The target is a response regulator transcription factor from Paraburkholderia.

Target sequence: MKGGAVDFLIKPFDEDVLMRAVDAALARAHVLRKEAQGAAALQALYQSLTPREQELLPLLASGLSNKQAAAVLGITEYTVQVHRGHVMIKMQADSFATLVKKASKLQLERSSTTTFDV

Starting nanobody, numbered sequentially along the chain: QVQLQESGGGLVQPGGSLRLSCAASGFNIGYVAMGWFRQAPGKEREFVAASNQFRGTTNYADSVKGRFTISTDNAKNTVYLQMNSLNSGDTAVYYCAAGPAGRRLRRSPSSYTYWGQGTQVTVSS

Here is the predicted structure of the unmutated complex.
Amino acid sequence: MKGGAVDFLIKPFDEDVLMRAVDAALARAHVLRKEAQGAAALQALYQSLTPREQELLPLLASGLSNKQAAAVLGITEYTVQVHRGHVMIKMQADSFATLVKKASKLQLERSSTTTFDV
Amino acid sequence: QVQLQESGGGLVQPGGSLRLSCAASGFNIGYVAMGWFRQAPGKEREFVAASNQFRGTTNYADSVKGRFTISTDNAKNTVYLQMNSLNSGDTAVYYCAAGPAGRRLRRSPSSYTYWGQGTQVTVSS
Repeated sequence: MKGGAVDFLIKPFDEDVLMRAVDAALARAHVLRKEAQGAAALQALYQSLTPREQELLPLLASGLSNKQAAAVLGITEYTVQVHRGHVMIKMQADSFATLVKKASKLQLERSSTTTFDV
Repeated sequence: QVQLQESGGGLVQPGGSLRLSCAASGFNIGYVAMGWFRQAPGKEREFVAASNQFRGTTNYADSVKGRFTISTDNAKNTVYLQMNSLNSGDTAVYYCAAGPAGRRLRRSPSSYTYWGQGTQVTVSS
């Protein structure tokens, strides 16, 4: 069923009102497309991480120190430092603050899905 | 300094309800797997429920499904366990635990690194 049923058009039809509605819809569609592209790109970066790097990313965002993250993962602090470097590069984060921002965006996307699915 | 502090335990009648709280400090619970375990006298610590907000998953032991609900309040950095329809088999010390928000939610106590002191729940008939 198309939502575009125009069964109630009254003559005369105001072309200016229609054009403004079309323009607003196109502007809204561009914003939504840009947001979706940004989210997909971030998810792709996350998926490029190795399983170990994927485990480390949230621990770093949690505020745990490298020593504490190492204890949680059962690895050395040196290994955490190496993985952290790889995570920064692969996530295209030029600062730790940027990495935390990206982790927050990933969490919000997953929490939305979980709210509806669980 | 990582700390987990449970509260809300007590004595309750069969069929009753309790809500346990676990206040966390030193880390953001939104990025760590949070679990509830319990230990009855003379028994091993057993899995009850877990939540991994970063991966968007939850898991419950079969014995508590439908009766217990794990939830979080990130603003208070606190995890809850709502326990309904309690029976004598639920009598135990309940522990809050924190572990890796890895690829899958873990049920083994050995997968969790930080533990609270525990809170006693007693269901008496």

All structures and binding effects described here are computed predictions that would still have to be tested by experiment.

## Trial 1: Y31L and V32F

Y31L with V32F — predicted effect: unfavorable for binding. In the template, the best design so far, Tyr31 of CDR1 packs against the target's Pro58, Ala61, Ser62, Ala103 and Gln107, and hydrogen bonds to Gln107 and the Ser104 backbone. Neighboring binder residue Val32 only grazes the target's Leu59 and Ser62. The variant cannot be placed reliably on the target. Leucine lacks tyrosine's ring and hydroxyl, and phenylalanine adds considerable bulk, so either mutation could be responsible.

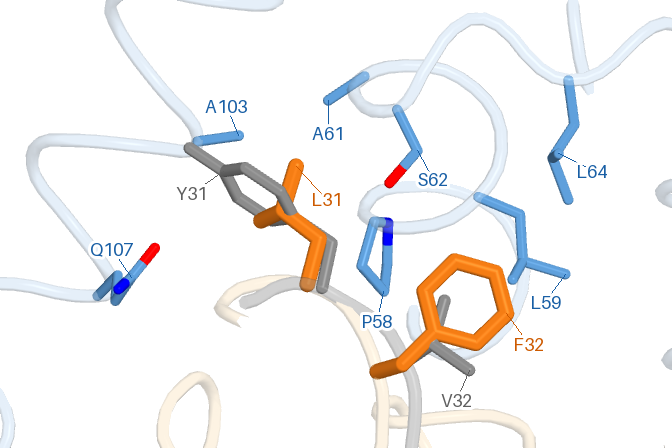
Y31L and V32F near target Pro58, Leu59, Ser62 and Gln107, with old side chains in gray, new ones in orange and target residues in blue. In every panel, a dashed line is a polar contact in that particular model; the text follows the consensus of the predictions, so the two can differ.

## Trial 2: G99D, R103Y and Y114I

Bearing the G99D, R103Y and Y114I substitutions, the binder is predicted to bind much less strongly. All three lie in CDR3. In the template, Tyr114 packs against the target's Val72, Gly99 brushes the same valine, and Arg103 brushes target Gln54. No dependable complex emerges for the variant. A charge beside a nonpolar residue and the loss of an aromatic ring are both plausible costs, but the trial cannot separate them from R103Y.

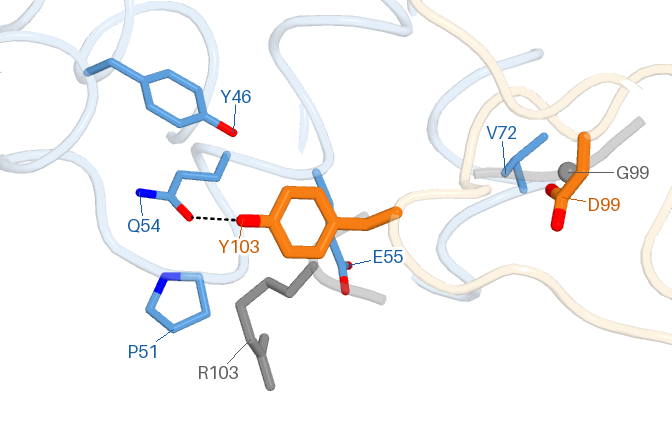
R103Y and G99D with target Gln54, Glu55 and Val72.

## Trial 3: F27E and G56I

With F27E and G56I, the binder is expected to grip the target far worse. Its Phe27, in CDR1, rests on the target's Ser62 and Leu64, while Gly56, in CDR2, has no lasting contact. The variant's position on the target is uncertain. Glutamate is a poor partner for leucine, and isoleucine may restrict a loop conformation that glycine allows.

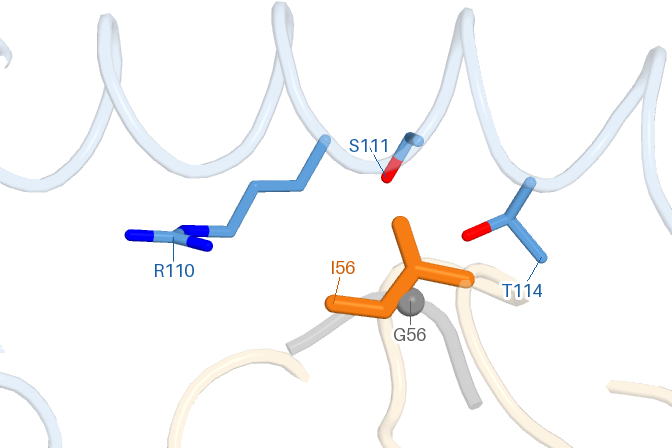
G56I near target Arg110, Ser111 and Thr114, with the variant overlaid on the template's pose.

## Trial 4: Y31L and P100F

As far as predicted binding goes, Y31L with P100F is strongly detrimental. The binder again gives up the ring and hydroxyl of Tyr31, and also loses Pro100, which lies against the target's Val72. No trustworthy arrangement is found. Phenylalanine is nonpolar too, but it cannot constrain the CDR3 backbone as proline does. Either change may contribute.

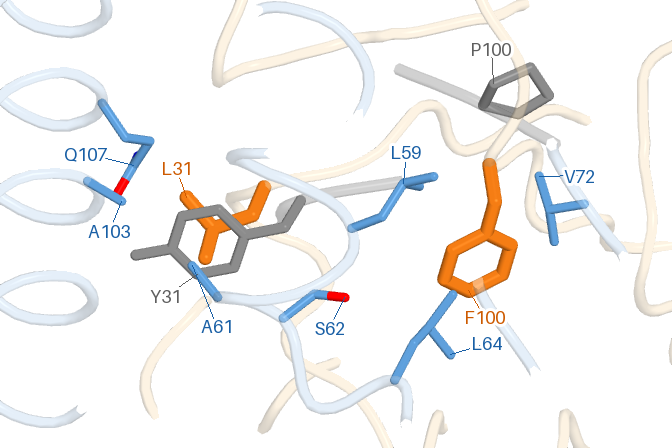
Y31L and P100F with target Ala61, Ser62, Val72 and Gln107.

## Trial 5: F54M

F54M — predicted effect: highly unfavorable for binding. The binder's Phe54, in CDR2, packs among the target's Tyr46, Pro58, Leu106 and Gln107, and its backbone hydrogen bonds to target Arg110. This mutation alone leaves the binder without a well-defined pose. Since methionine is also large and hydrophobic, the result suggests that these helical residues need the flat, rigid face of a ring.

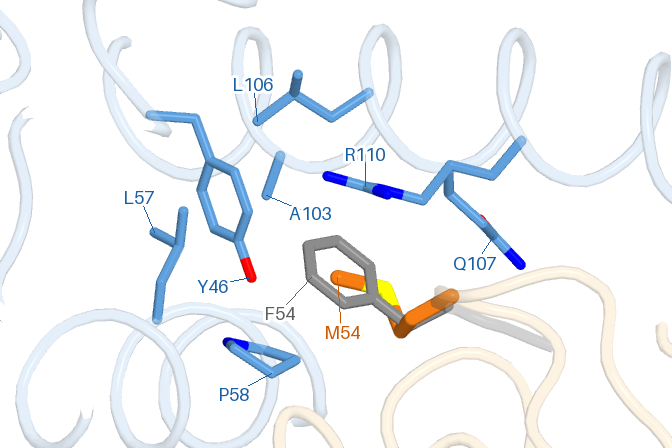
F54M among target Tyr46, Pro58, Leu106 and Gln107, with the variant overlaid on the template's pose.

## Trial 6: Y31F, F54M and R55S

Bearing Y31F, F54M and R55S, the binder has a much weaker predicted hold on the target. Y31F keeps the ring but removes its hydrogen-bonding hydroxyl, and R55S shortens a CDR2 residue that lightly touches the target's Tyr46 and Arg110. The complex is again unresolved. F54M is already very damaging alone, so this trial does not reveal what the hydroxyl is worth.

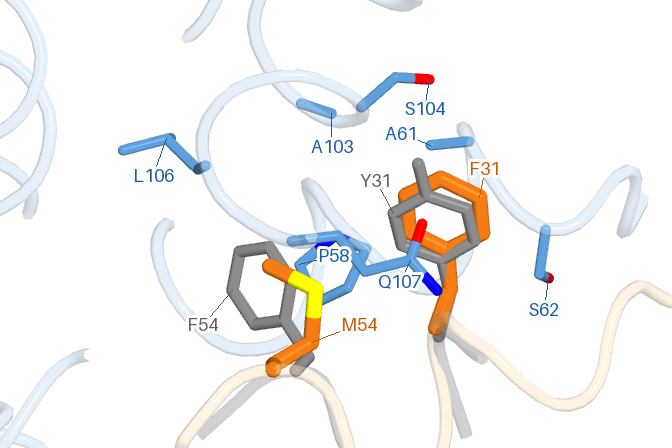
Y31F and F54M with target Pro58, Ser104, Leu106 and Gln107.

## Trial 7: G30L and T113S

With G30L and T113S, the binder's modelled grip is far worse. In the template, the backbone of Gly30 in CDR1 hydrogen bonds to the target's Gln107, and Thr113 in CDR3 packs against target Val72. The variant has no reliable placement. Leucine may disturb the backbone geometry at position 30, while serine lacks the methyl group that suits threonine to a valine partner.

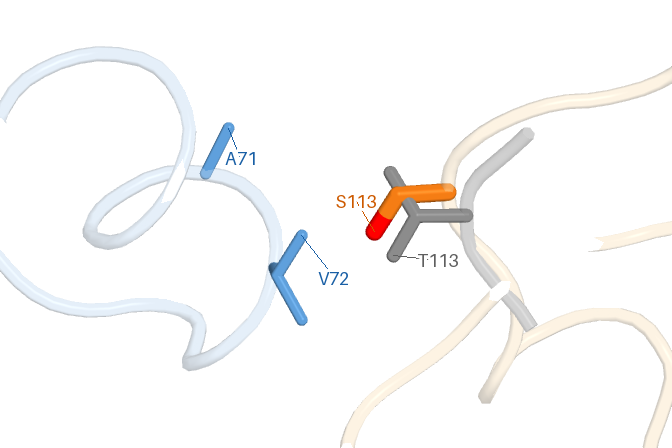
T113S beside target Ala71 and Val72.

## Trial 8: F54T

For predicted binding, F54T is detrimental. The binder adopts a different pose, in which Thr54 lies against the target's Asp94 instead of the Tyr46, Pro58, Leu106 and Gln107 cluster. Threonine is much smaller and more polar than phenylalanine. Together with the methionine result, this suggests that the ring helps hold the binder in its original position.

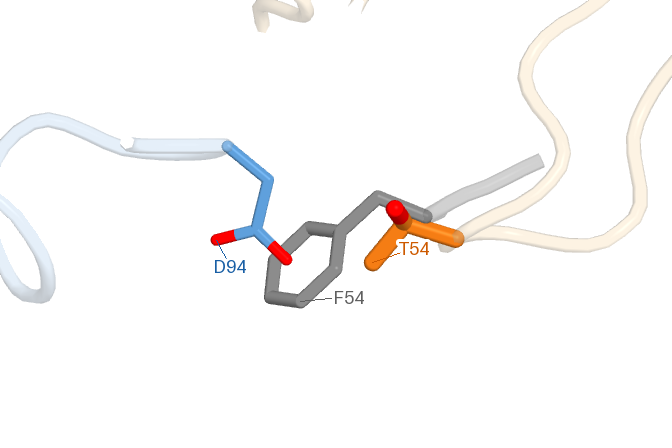
F54T beside target Asp94, with the template binder overlaid on the new pose.

## Trial 9: Y31S

Y31S — predicted effect: highly unfavorable for binding. No credible complex is obtained, and here position 31 is the only change. Serine retains a hydroxyl, but is probably too short to reach the target's Ser104 backbone and Gln107, or to cover Pro58, Ala61 and Ala103 as tyrosine does. A hydroxyl without the ring appears insufficient.

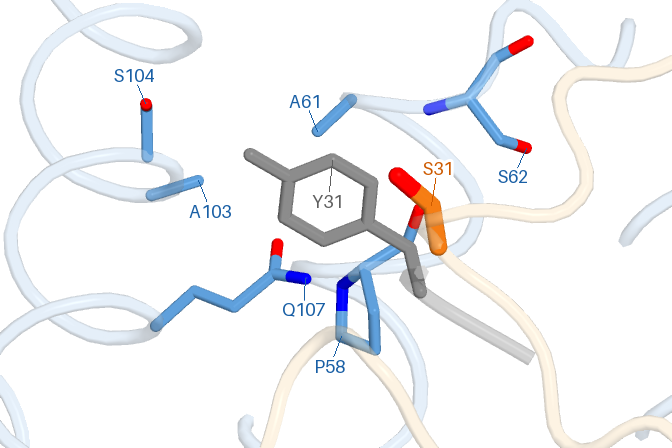
Y31S among target Pro58, Ala61, Ala103, Ser104 and Gln107.

## Trial 10: F54M and R55I

Bearing the F54M and R55I substitutions, the binder is computed to bind much less strongly. Isoleucine replaces an arginine with only glancing contact to the target's Tyr46 and Arg110, and the pose remains undetermined, as with F54M alone. A hydrophobic neighbor apparently cannot make up for the missing Phe54 ring.

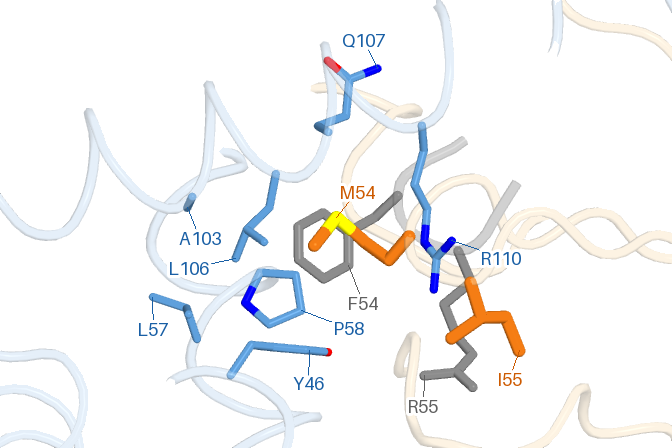
F54M and R55I near target Tyr46, Pro58, Leu106 and Arg110.

## Trial 11: F27N

With F27N, the binder is predicted to grip the target far worse. The ring that lies on the target's Ser62 and Leu64 becomes a small polar amide, and the binder can no longer be placed with confidence. This single mutation suggests that nonpolar cover for Leu64 matters, although Phe27 may also support the shape of CDR1.

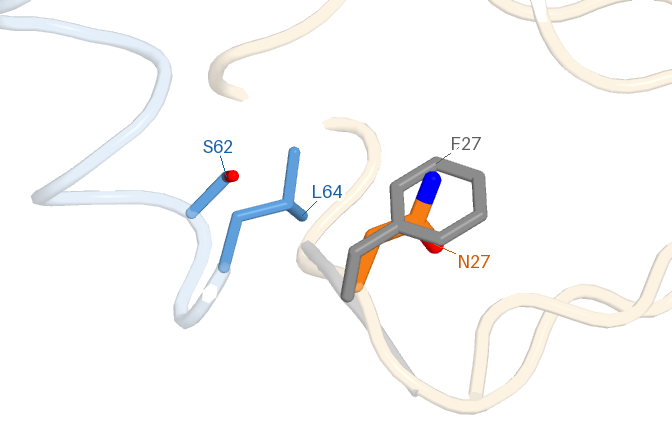
F27N beside target Ser62 and Leu64.

## Trial 12: G99A

As far as modelled binding goes, G99A is strongly detrimental. The binder's Gly99 only skims the target's Val72, yet one added methyl group leaves no dependable pose. The contacts do not explain so large an effect.

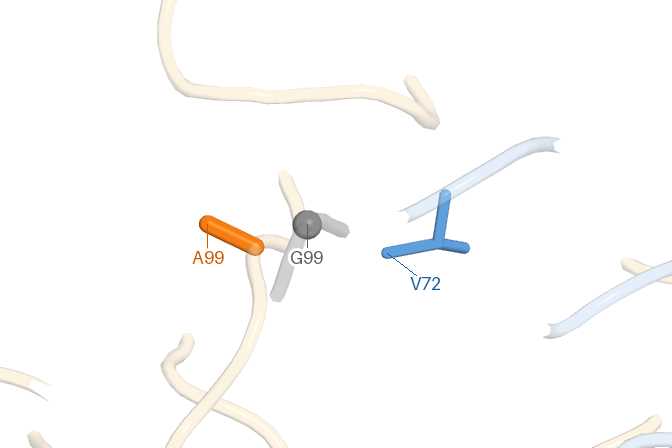
G99A beside target Val72.

## Trial 13: F27S and R55T

F27S with R55T — predicted effect: unfavorable for binding. Ser27 merely brushes the target's Ser62 and Leu64, where phenylalanine packs against both. Thr55 keeps a faint contact with target Arg110 but loses the one with Tyr46. Elsewhere, the binder's Arg103 settles against target Gln54, without offsetting the losses. The result agrees with a preference for a large nonpolar residue at position 27, though R55T may share the cost.

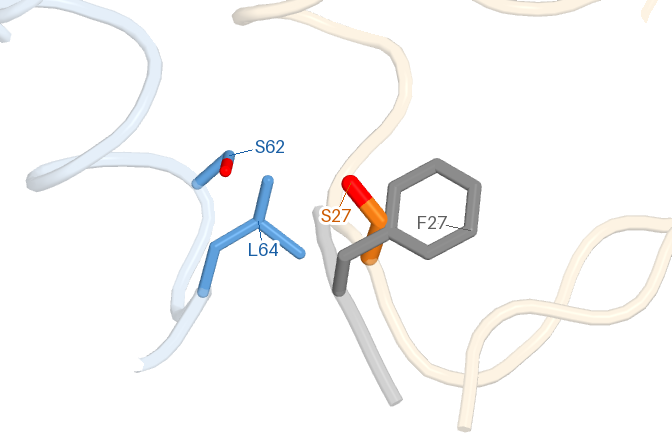
F27S beside target Ser62 and Leu64.

## Trial 14: V32I

Bearing the V32I substitution, the binder is predicted to bind the target more strongly. Valine scarcely reaches the target's Leu59 and Ser62, whereas isoleucine packs against both. One extra carbon probably fills a small gap while preserving the branched, nonpolar character that suits leucine. Phenylalanine, tried only alongside Y31L, cannot be compared directly. The V32I variant becomes the template.

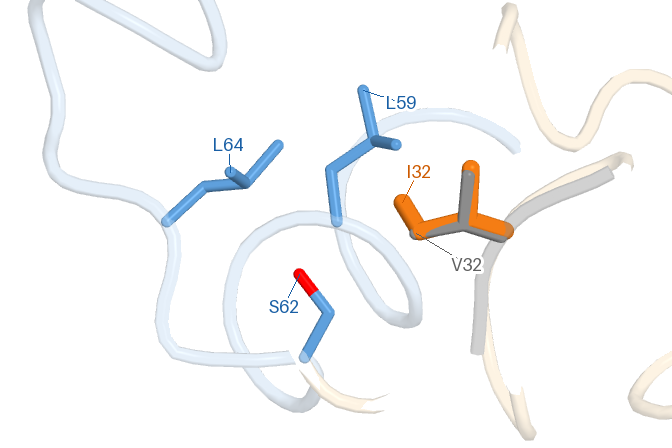
V32I with target Leu59, Ser62 and Leu64.

## Trial 15: G99F and G102T

With G99F and G102T, the binder is expected to grip the target better. Its Phe99 packs against the target's Leu59, Leu64 and Val72, a nonpolar patch well suited to a ring. Thr102, like the glycine before it, only grazes target Glu55.

The pose shifts, and binder Thr57 gains contact with target Thr115. In exchange, the binder's Phe27 leaves Leu64, its Pro100 leaves Val72, and its Arg55 loses a hydrogen bond to the target's Tyr46. The new packing may outweigh these losses, but neither mutation is tested alone. Given the alanine result, position 99 follows no simple size rule. Both mutations join V32I in the template.

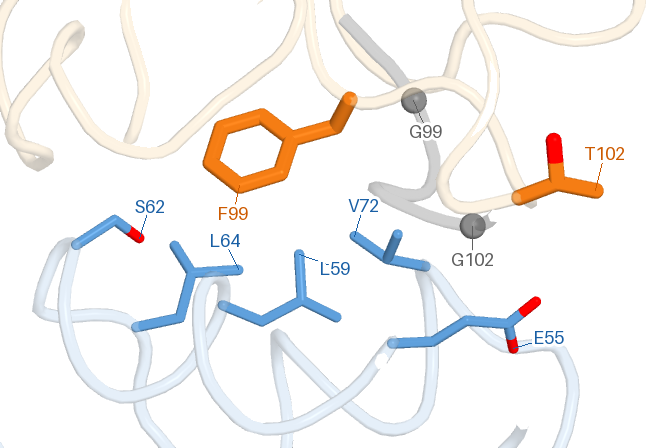
G99F and G102T with target Glu55, Leu59, Leu64 and Val72.

## Trial 16: N28G and Y114F

Where predicted binding is concerned, N28G with Y114F is strongly detrimental. Gly28, in CDR1, keeps the backbone-to-backbone hydrogen bond with the target's Ser62, but loses asparagine's packing against it. The binder's Ile32 also stops packing on Ser62. Phe114 does rest on target Val72, where tyrosine in this template only brushes Val72 and Gln68. A looser CDR1 around Ser62 is a plausible cause, although the lost hydroxyl at position 114 could also matter.

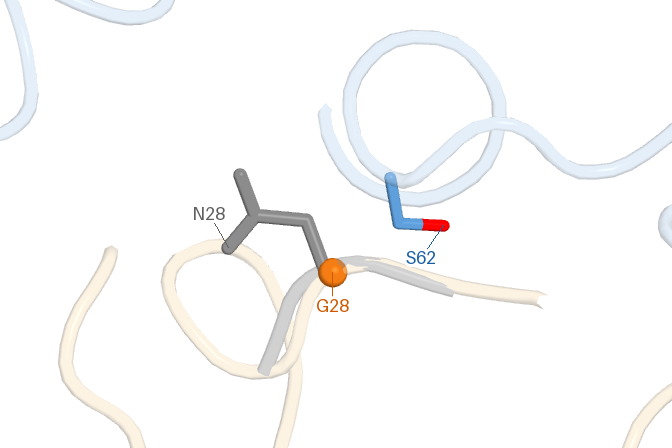
N28G beside target Ser62.

## Trial 17: Q53G

Q53G — predicted effect: unfavorable for binding. Position 53, in CDR2, has only slight contact with the target's Gln107 both before and after. The visible loss is next door, where the backbone of binder Phe54 no longer hydrogen bonds to target Arg110. Glycine probably makes the loop more flexible, so a residue with little direct contact can still matter by positioning its neighbor.

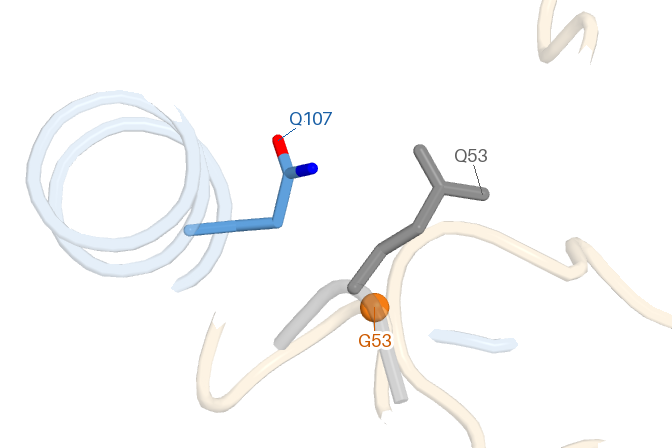
Q53G beside target Gln107.

## Trial 18: N28D, F99G and A101G

Bearing N28D, F99G and A101G, the binder is predicted to bind more strongly. Asp28, similar in shape to asparagine, keeps both the backbone hydrogen bond and the packing with the target's Ser62. Restoring Gly99 trades the ring's contacts for a light touch on target Val72, and Gly101 gives up alanine's marginal contacts with target Val72 and Leu73.

The binder's Phe27 returns to Leu64 and its Pro100 to Val72, while its Thr57 leaves target Thr115. This suggests that Phe99 competes with Phe27 and Pro100 for the same nonpolar surface, though no single mutation can be credited with the gain. The variant becomes the template.

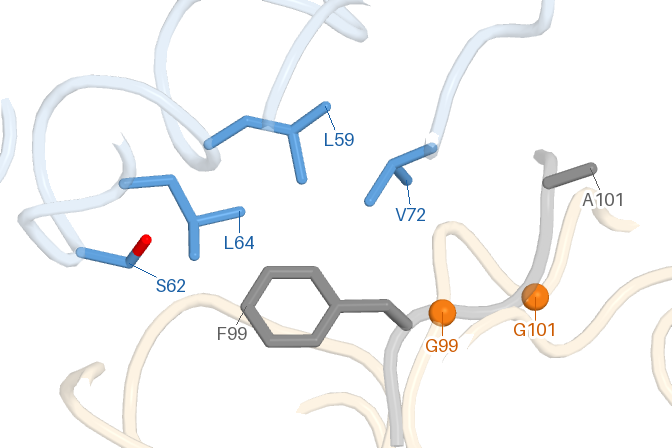
F99G and A101G with target Leu59, Ser62, Leu64 and Val72.

## The resulting design

The trial 18 variant is the best overall. It differs from the start by N28D, V32I, A101G and G102T, has a confidently modelled interface, and is predicted to bind far better.

Final sequence: QVQLQESGGGLVQPGGSLRLSCAASGFDIGYIAMGWFRQAPGKEREFVAASNQFRGTTNYADSVKGRFTISTDNAKNTVYLQMNSLNSGDTAVYYCAAGPGTRRLRRSPSSYTYWGQGTQVTVSS

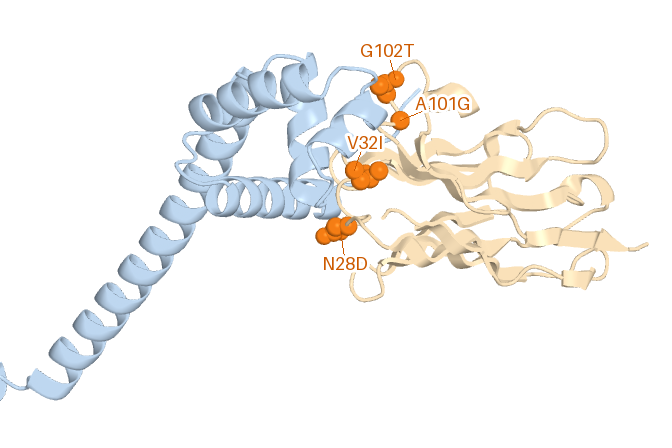
The final complex, with the target in pale blue, the binder in pale orange and side chains that differ from the start as orange spheres.

## What this target wants from a binder

The predictions favor three aromatic residues on the binder. Tyr31 covers the target's Pro58, Ala61, Ser62, Ala103, Ser104 and Gln107, and hydrogen bonds to the Ser104 backbone. Phe54 sits among target Tyr46, Pro58, Ala103, Leu106 and Gln107, with its backbone bonded to Arg110. Phe27 lies on target Ser62 and Leu64.

Around them, the predictions favor isoleucine at binder position 32, against the target's Leu59 and Ser62, and aspartate or asparagine at 28, also against Ser62. Gln53 is preferred to glycine and, in the final model, hydrogen bonds to target Gln107. In CDR3, the binder's Pro100, Thr113 and Tyr114 supply nonpolar surface to target Val72, although none is tested alone. Position 99 depends on context: glycine and phenylalanine each appear in improved designs, whereas alanine fares badly.

The predictions argue most clearly against replacing the rings at 27, 31 and 54 with small polar side chains, against methionine at 54, and against glycine at 53. Glycine at 28 and aspartate at 99 are also suspect, but appear only in combination with other mutations.